Target, a nitrogen fixation protein from Nitrincola: MKIAVTSQNRKTVTGHAGRCRKFWIYTLEESRVVDKSLLELSKDESFHDSDSNAPHPLDNMNILLTAEVGKGLSARLARKGIRVVVTQETDPDSAIKQLVQTTE

Starting minibinder: NSESEAEVSERELEINKIIFKIKLLNAMREARKYGRGSRAEVMAMPGFRAYHRAFLAKNADAIRRLQ

This is the structural model for those sequences.
């Protein structure tokens, strides 16, 4: 499972998901984080500036986690099977750690 | 596959659990602004109870298959 976190400043969970170009990519296996990497998009590859009908570097994400997202972008990504969810957590590692530390 | 759209897969259940957790954590953080915010308090709120019941109903078959 892959979770992308919008992080334009590389430090916190950020908003403006459509124009964001920097994402922390967390890979989860068996409820564990097995990888964390930074994905940097070119200017033309943001969701705002890319063709919604073309392949996108984030197409294999399961979840997009962000501080803020527009309804249009959320619906667009849902059609690709990407679930967009807003979080109030400010630290990306803490946000992901809380998700995987449940006994559920 | 239309059958997979009618039934929640194990992968889809895992995603749905994560999303439920995110929404629960958001609700707890919001409730703390008003002097509340325990998991138990949020789980008892009418709006969140309705969401929790819908989550269980949607994912019931997948939860049973994994037990």
């Amino acid at each position: 499972m892959k979770i992308a976190v919008t992080s334009q400043n590389r430090k916190t969970v950020t908003g403006h998901a459509g124009r964001c170009r920097k994402f922390w990519i967390y890979t989860l296996e068996e409820s564990r984080v097995v990888d964390k990497s930074l994905l940097e998009l070119s200017k033309d590859e943001s969701f705002h500036d890319s063709d919604s009908n073309a392949p996108h570097p984030l197409d294999n994400m399961n979840i997009l986690l962000t501080a803020e997202v527009g309804k249009g972008l959320s619906a667009r990504l849902a059609r690709k099977g990407i679930r967009v969810v807003v979080t109030q957590e400010t630290d990306p590692d803490s946000a992901i750690k809380q998700l995987v530390q449940t006994t559920e | 596959n239309s059958e997979s759209e009618a039934e929640v897969s194990e992968r889809e259940l895992e995603i749905n659990k994560i999303i439920f957790k995110i929404k629960l954590l958001n609700a707890m953080r919001e409730a703390r602004k008003y002097g509340r915010g325990s998991r138990a308090e949020v789980m008892a709120m009418p709006g969140f109870r309705a969401y929790h019941r819908a989550f269980l109903a949607k994912n019931a078959d997948a939860i049973r298959r994994l037990q």

All structures and binding effects described here are computer predictions rather than laboratory measurements.

## Mutant 1: position 15

Changing I to M at position 15 makes predicted affinity much lower than that of the starting design, the first incumbent. Binder I15, in the first helix, rests against target M1, N62, I63 and R83. With M, the model cannot place the binder reliably, which suggests that a flexible chain replaces compact, branched isoleucine poorly here.

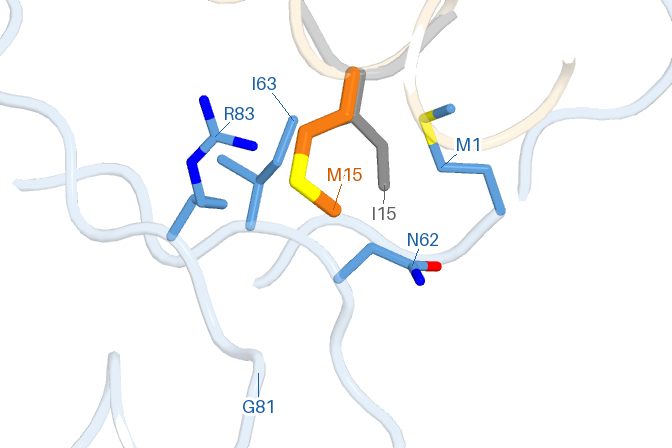
I to M at position 15, overlaid on the incumbent's pose, with the old side chain gray, the new one orange and target M1, N62, I63 and R83 blue. The close-ups each come from a single predicted structure, whose polar contacts are dashed; only those that persist from model to model count as bonds in the text.

## Mutant 2: position 15

With I to Y at position 15, the modelled interaction gets far weaker. No dependable binding arrangement emerges. The aromatic ring is probably too bulky for the space that isoleucine fills beside target M1 and I63.

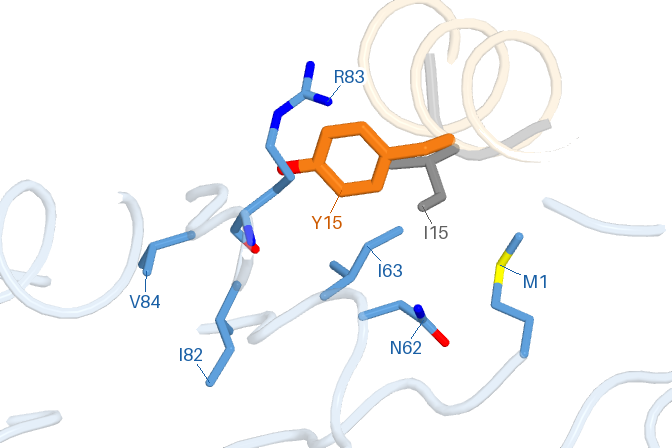
I to Y at position 15, overlaid on the incumbent's pose near target M1, N62, I63 and R83.

## Mutant 3: position 26

Substituting N to S at position 26 sharply reduces predicted binding. Binder N26 hydrogen-bonds to the backbone of target V86 and Q88, whereas the mutant's placement is uncertain. Serine is polar too, but its shorter side chain probably cannot reproduce the bonds of the amide.

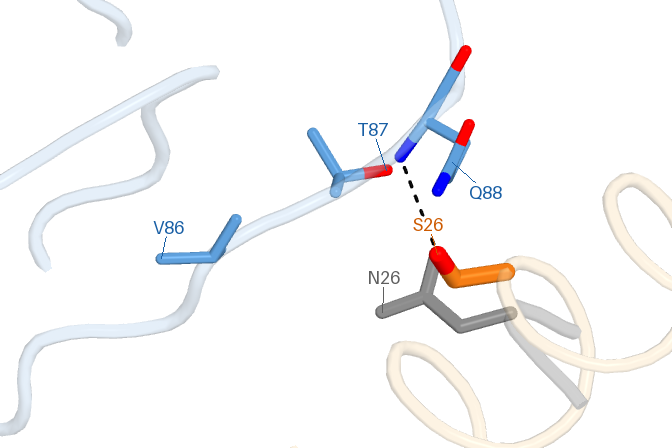
N to S at position 26, with target V86, T87 and Q88.

## Mutant 4: position 15

For I to L at position 15, predicted affinity is much lower. The contacts with target M1, N62, I63 and R83 give way to an unreliable model. Leucine matches isoleucine in size and hydrophobicity, so shape seems to matter: M, Y and L all lack isoleucine's branch next to the backbone.

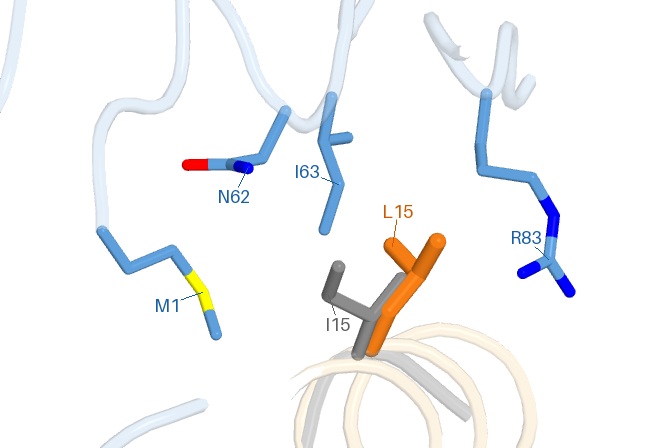
I to L at position 15, overlaid on the incumbent's pose beside target M1, N62, I63 and R83.

## Mutant 5: position 19

Changing I to V at position 19 improves predicted binding, and this mutant becomes the incumbent. Both side chains lie against target R83 and V85, so the contacts do not explain the gain. Valine, one carbon smaller, may simply sit more comfortably against this target strand.

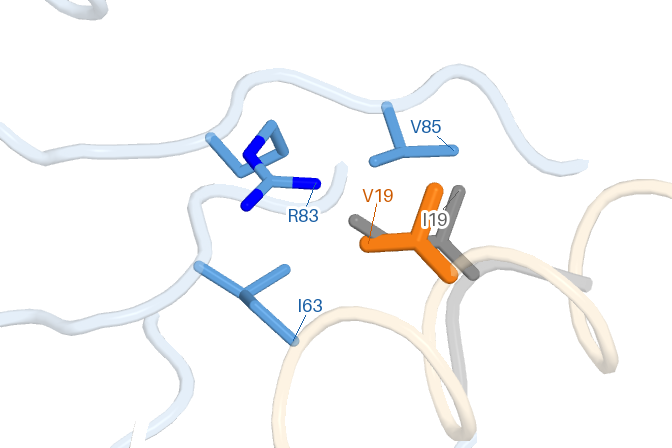
I to V at position 19, with target I63, R83 and V85.

## Mutant 6: position 22

The modelled interaction gets much weaker with I to W at position 22. Binder I22 nestles against a hydrophobic patch formed by target L65, V85 and L99. Tryptophan leaves the binder without a convincing placement, probably because its double ring overfills the site.

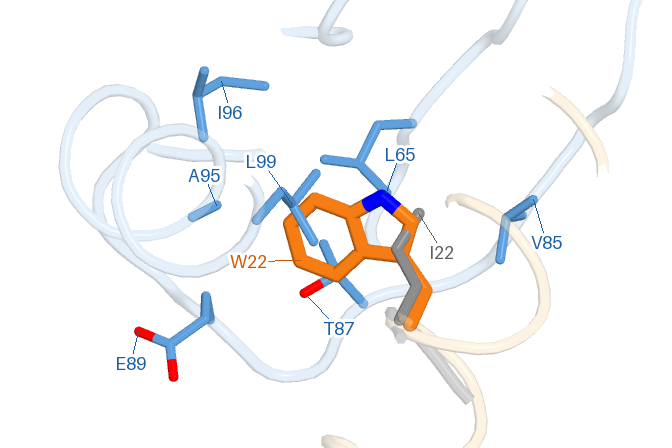
I to W at position 22, overlaid on the incumbent's pose near target L65, V85 and L99.

## Mutant 7: position 21

Predicted affinity is far lower after K to E at position 21. Binder K21 lies along target L99 and hydrogen-bonds to the backbone of Q98 and Q101; the mutant cannot be positioned reliably. Lysine can donate hydrogen bonds to carbonyl oxygens at the end of a helix, something the shorter, negatively charged glutamate cannot do, which may explain the loss.

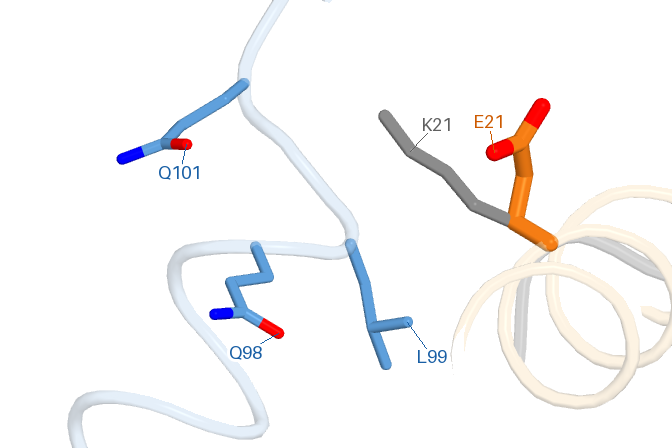
K to E at position 21, overlaid on the incumbent's pose by target Q98, L99 and Q101.

## Mutant 8: position 18

Replacing I with N at position 18 greatly reduces predicted binding. Binder I18 contacts target M1, I63 and L99, all nonpolar, and with asparagine the complex becomes uncertain. An amide buried here would likely give up water without finding hydrogen-bond partners.

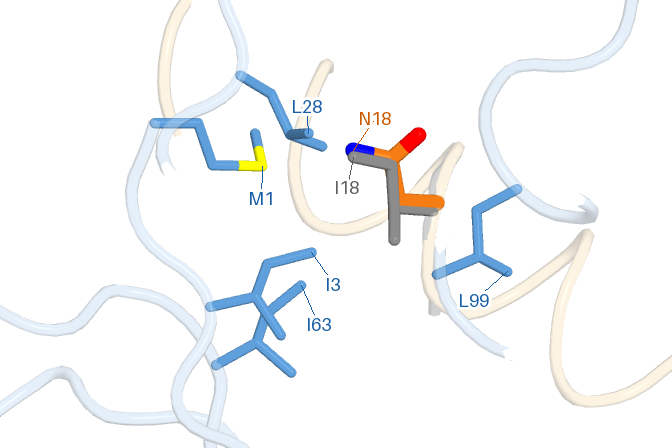
I to N at position 18, overlaid on the incumbent's pose among target M1, I63 and L99.

## Mutant 9: position 16

With N to D at position 16, the modelled interaction gets stronger. The hydrogen bond from binder N16 to target R83 becomes a salt bridge, and binder E12 now forms one with R83 too. Aspartate keeps nearly the same shape while adding a complementary charge, the likely source of the gain. The new incumbent carries V19 and D16.

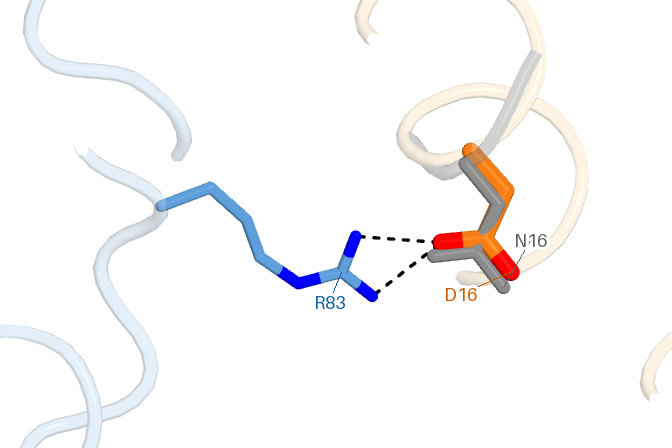
N to D at position 16, with target R83.

## Mutant 10: position 18

Changing I to F at position 18 leaves predicted affinity much lower. Phenylalanine still meets target M1 and L99, but trades I63 for L28. Taken with the asparagine result, this suggests that the site needs a hydrophobic side chain of a particular size and shape.

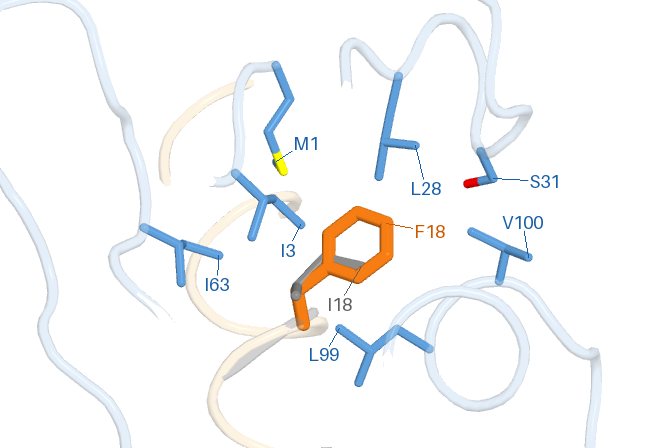
I to F at position 18, with target M1, L28, I63 and L99.

## Mutant 11: position 30

Predicted binding is essentially unchanged by E to Q at position 30, and the incumbent stays. Either side chain only grazes target Q88, so the charge at this peripheral position appears to matter little.

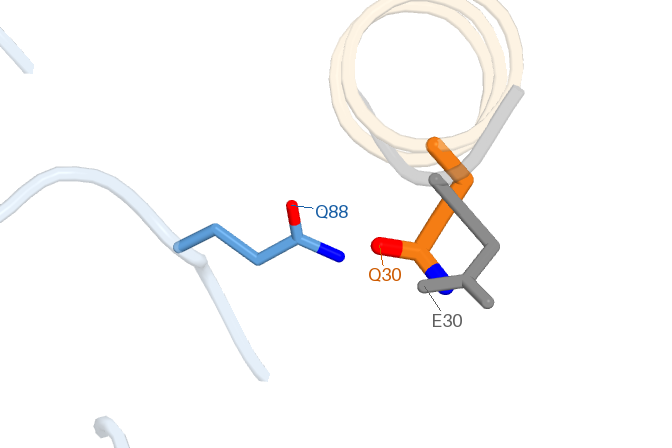
E to Q at position 30, with target Q88.

## Mutant 12: position 15

Trying I to Y at position 15 again, now alongside V19 and D16, makes the modelled interaction far weaker. As before, isoleucine's contacts give way to an uncertain placement. The nearby substitutions apparently do nothing to accommodate the ring.

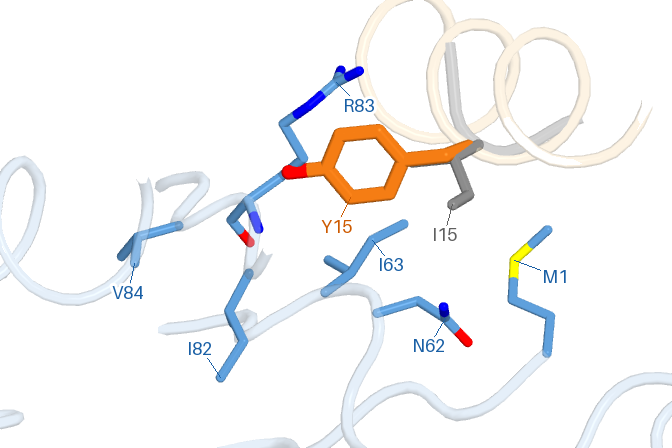
I to Y at position 15, overlaid on the incumbent's pose near target M1, N62, I63 and R83.

## Mutant 13: positions 23 and 30

Combining K to R at position 23 with E to L at position 30 greatly reduces predicted binding. Binder K23 only brushes target V85, and R23 has no lasting target contact; L30, like E30, just skims target Q88. These marginal contacts do not explain so large a loss, and neither substitution can be singled out.

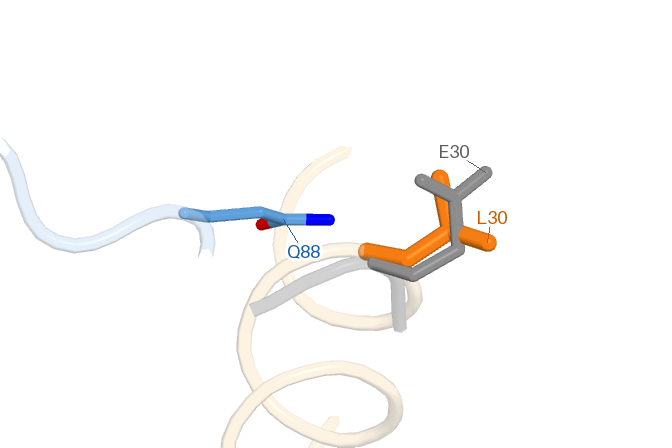
E to L at position 30, with target Q88.

## Mutant 14: position 19

For V to F at position 19, predicted affinity is far lower. Phenylalanine keeps the contacts that V19 makes in the incumbent, with target I63, R83 and V85, but its neighbors shift. Binder E12 loses its salt bridge to R83, and binder I15 and I18 lose touch with I63.

New contacts, from binder R11 to target M1 and binder K21 to the target L99 backbone, do not compensate. The ring may wedge the helix away, consistent with the smallest of V, I and F faring best.

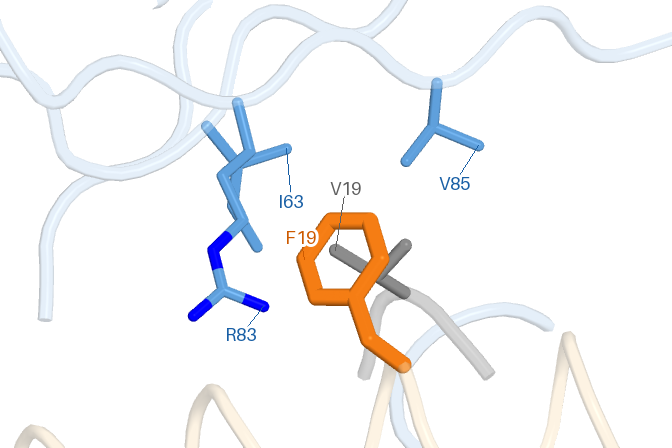
V to F at position 19, with target I63, R83 and V85.

## Mutant 15: position 16

The modelled interaction gets much weaker with D to K at position 16. Binder D16 forms a salt bridge with target R83, while the lysine mutant has no trustworthy placement. Repulsion is the likely cause: next to this arginine, negative D does best, neutral N less well and positive K worst.

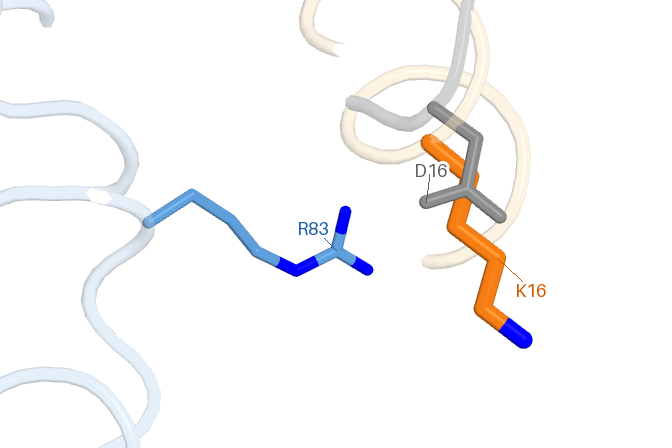
D to K at position 16, overlaid on the incumbent's pose beside target R83.

## Mutant 16: position 29

Changing R to L at position 29 reduces predicted binding. Leucine still leans on target Q88 but cannot keep the arginine's salt bridge with target E89. That charge pair probably contributes something that nonpolar contact alone cannot replace.

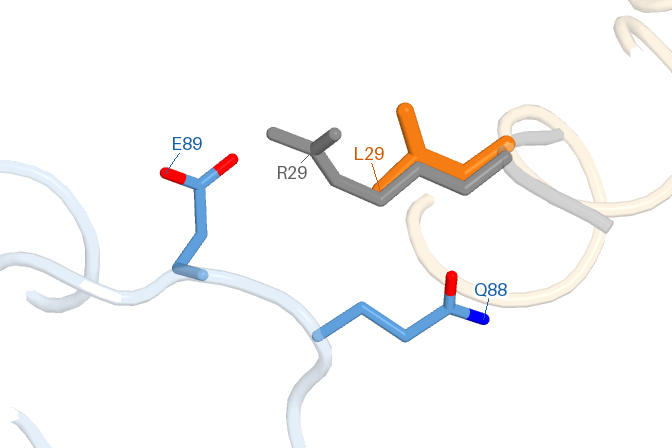
R to L at position 29, with target Q88 and E89.

## Mutant 17: positions 29 and 39

With R to K at position 29 and R to K at position 39, predicted affinity is higher, and both substitutions enter the incumbent. Binder K29 keeps the salt bridge to target E89 and hydrogen-bonds to the backbone of Q88, a residue the arginine only rested against. In the binder's second helix, K39 hydrogen-bonds to the target T103 backbone, whereas R39 had no persistent contact. Either new bond could help, but their effects cannot be separated.

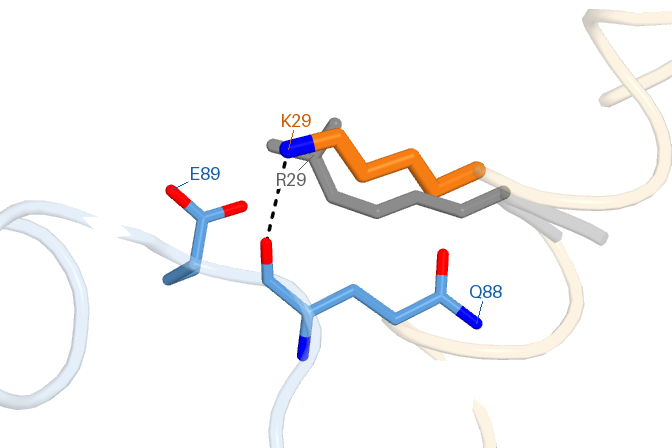
R to K at position 29, with target Q88 and E89.

## The final design

Mutant 17 is the best overall, carrying D16, V19, K29 and K39. Its predicted binding is greatly improved over the start, and its interface is modelled with confidence.

Final sequence: NSESEAEVSERELEIDKIVFKIKLLNAMKEARKYGRGSKAEVMAMPGFRAYHRAFLAKNADAIRRLQ

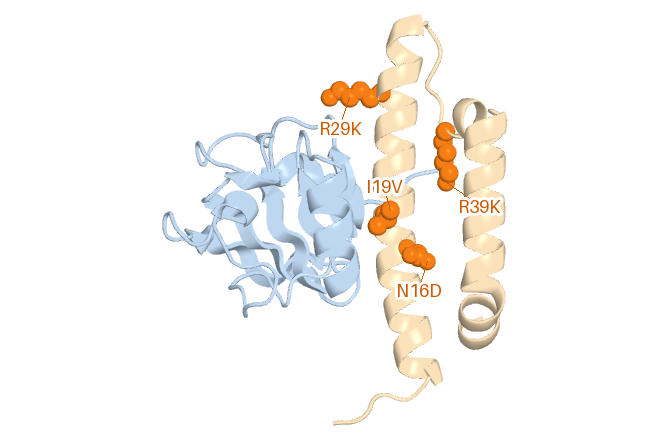
The final complex, with the target pale blue, the binder pale orange and the side chains that differ from the start as orange spheres.

The predictions favor a binder whose first helix lays compact, branched hydrophobic side chains across target M1, I63, L65, V85 and L99. Isoleucine is preferred at binder positions 15, 18 and 22, and the smaller valine at 19. Aromatic rings fare badly at all of these, as do a polar amide at 18 and even leucine or methionine at 15.

Around this core, the predictions favor complementary charges: acidic D16, joined by E12, at target R83, and a basic residue at binder position 29 for target E89. The target's backbone calls for hydrogen-bonding partners with enough reach, namely binder N26 for V86 and Q88, and K21 for Q98 and Q101. Binder K39 adds a bond to target T103, though its separate value is unknown. For predicted affinity, avoid a positive charge at 16, a negative one at 21, a shortened side chain at 26 and loss of the charge at 29.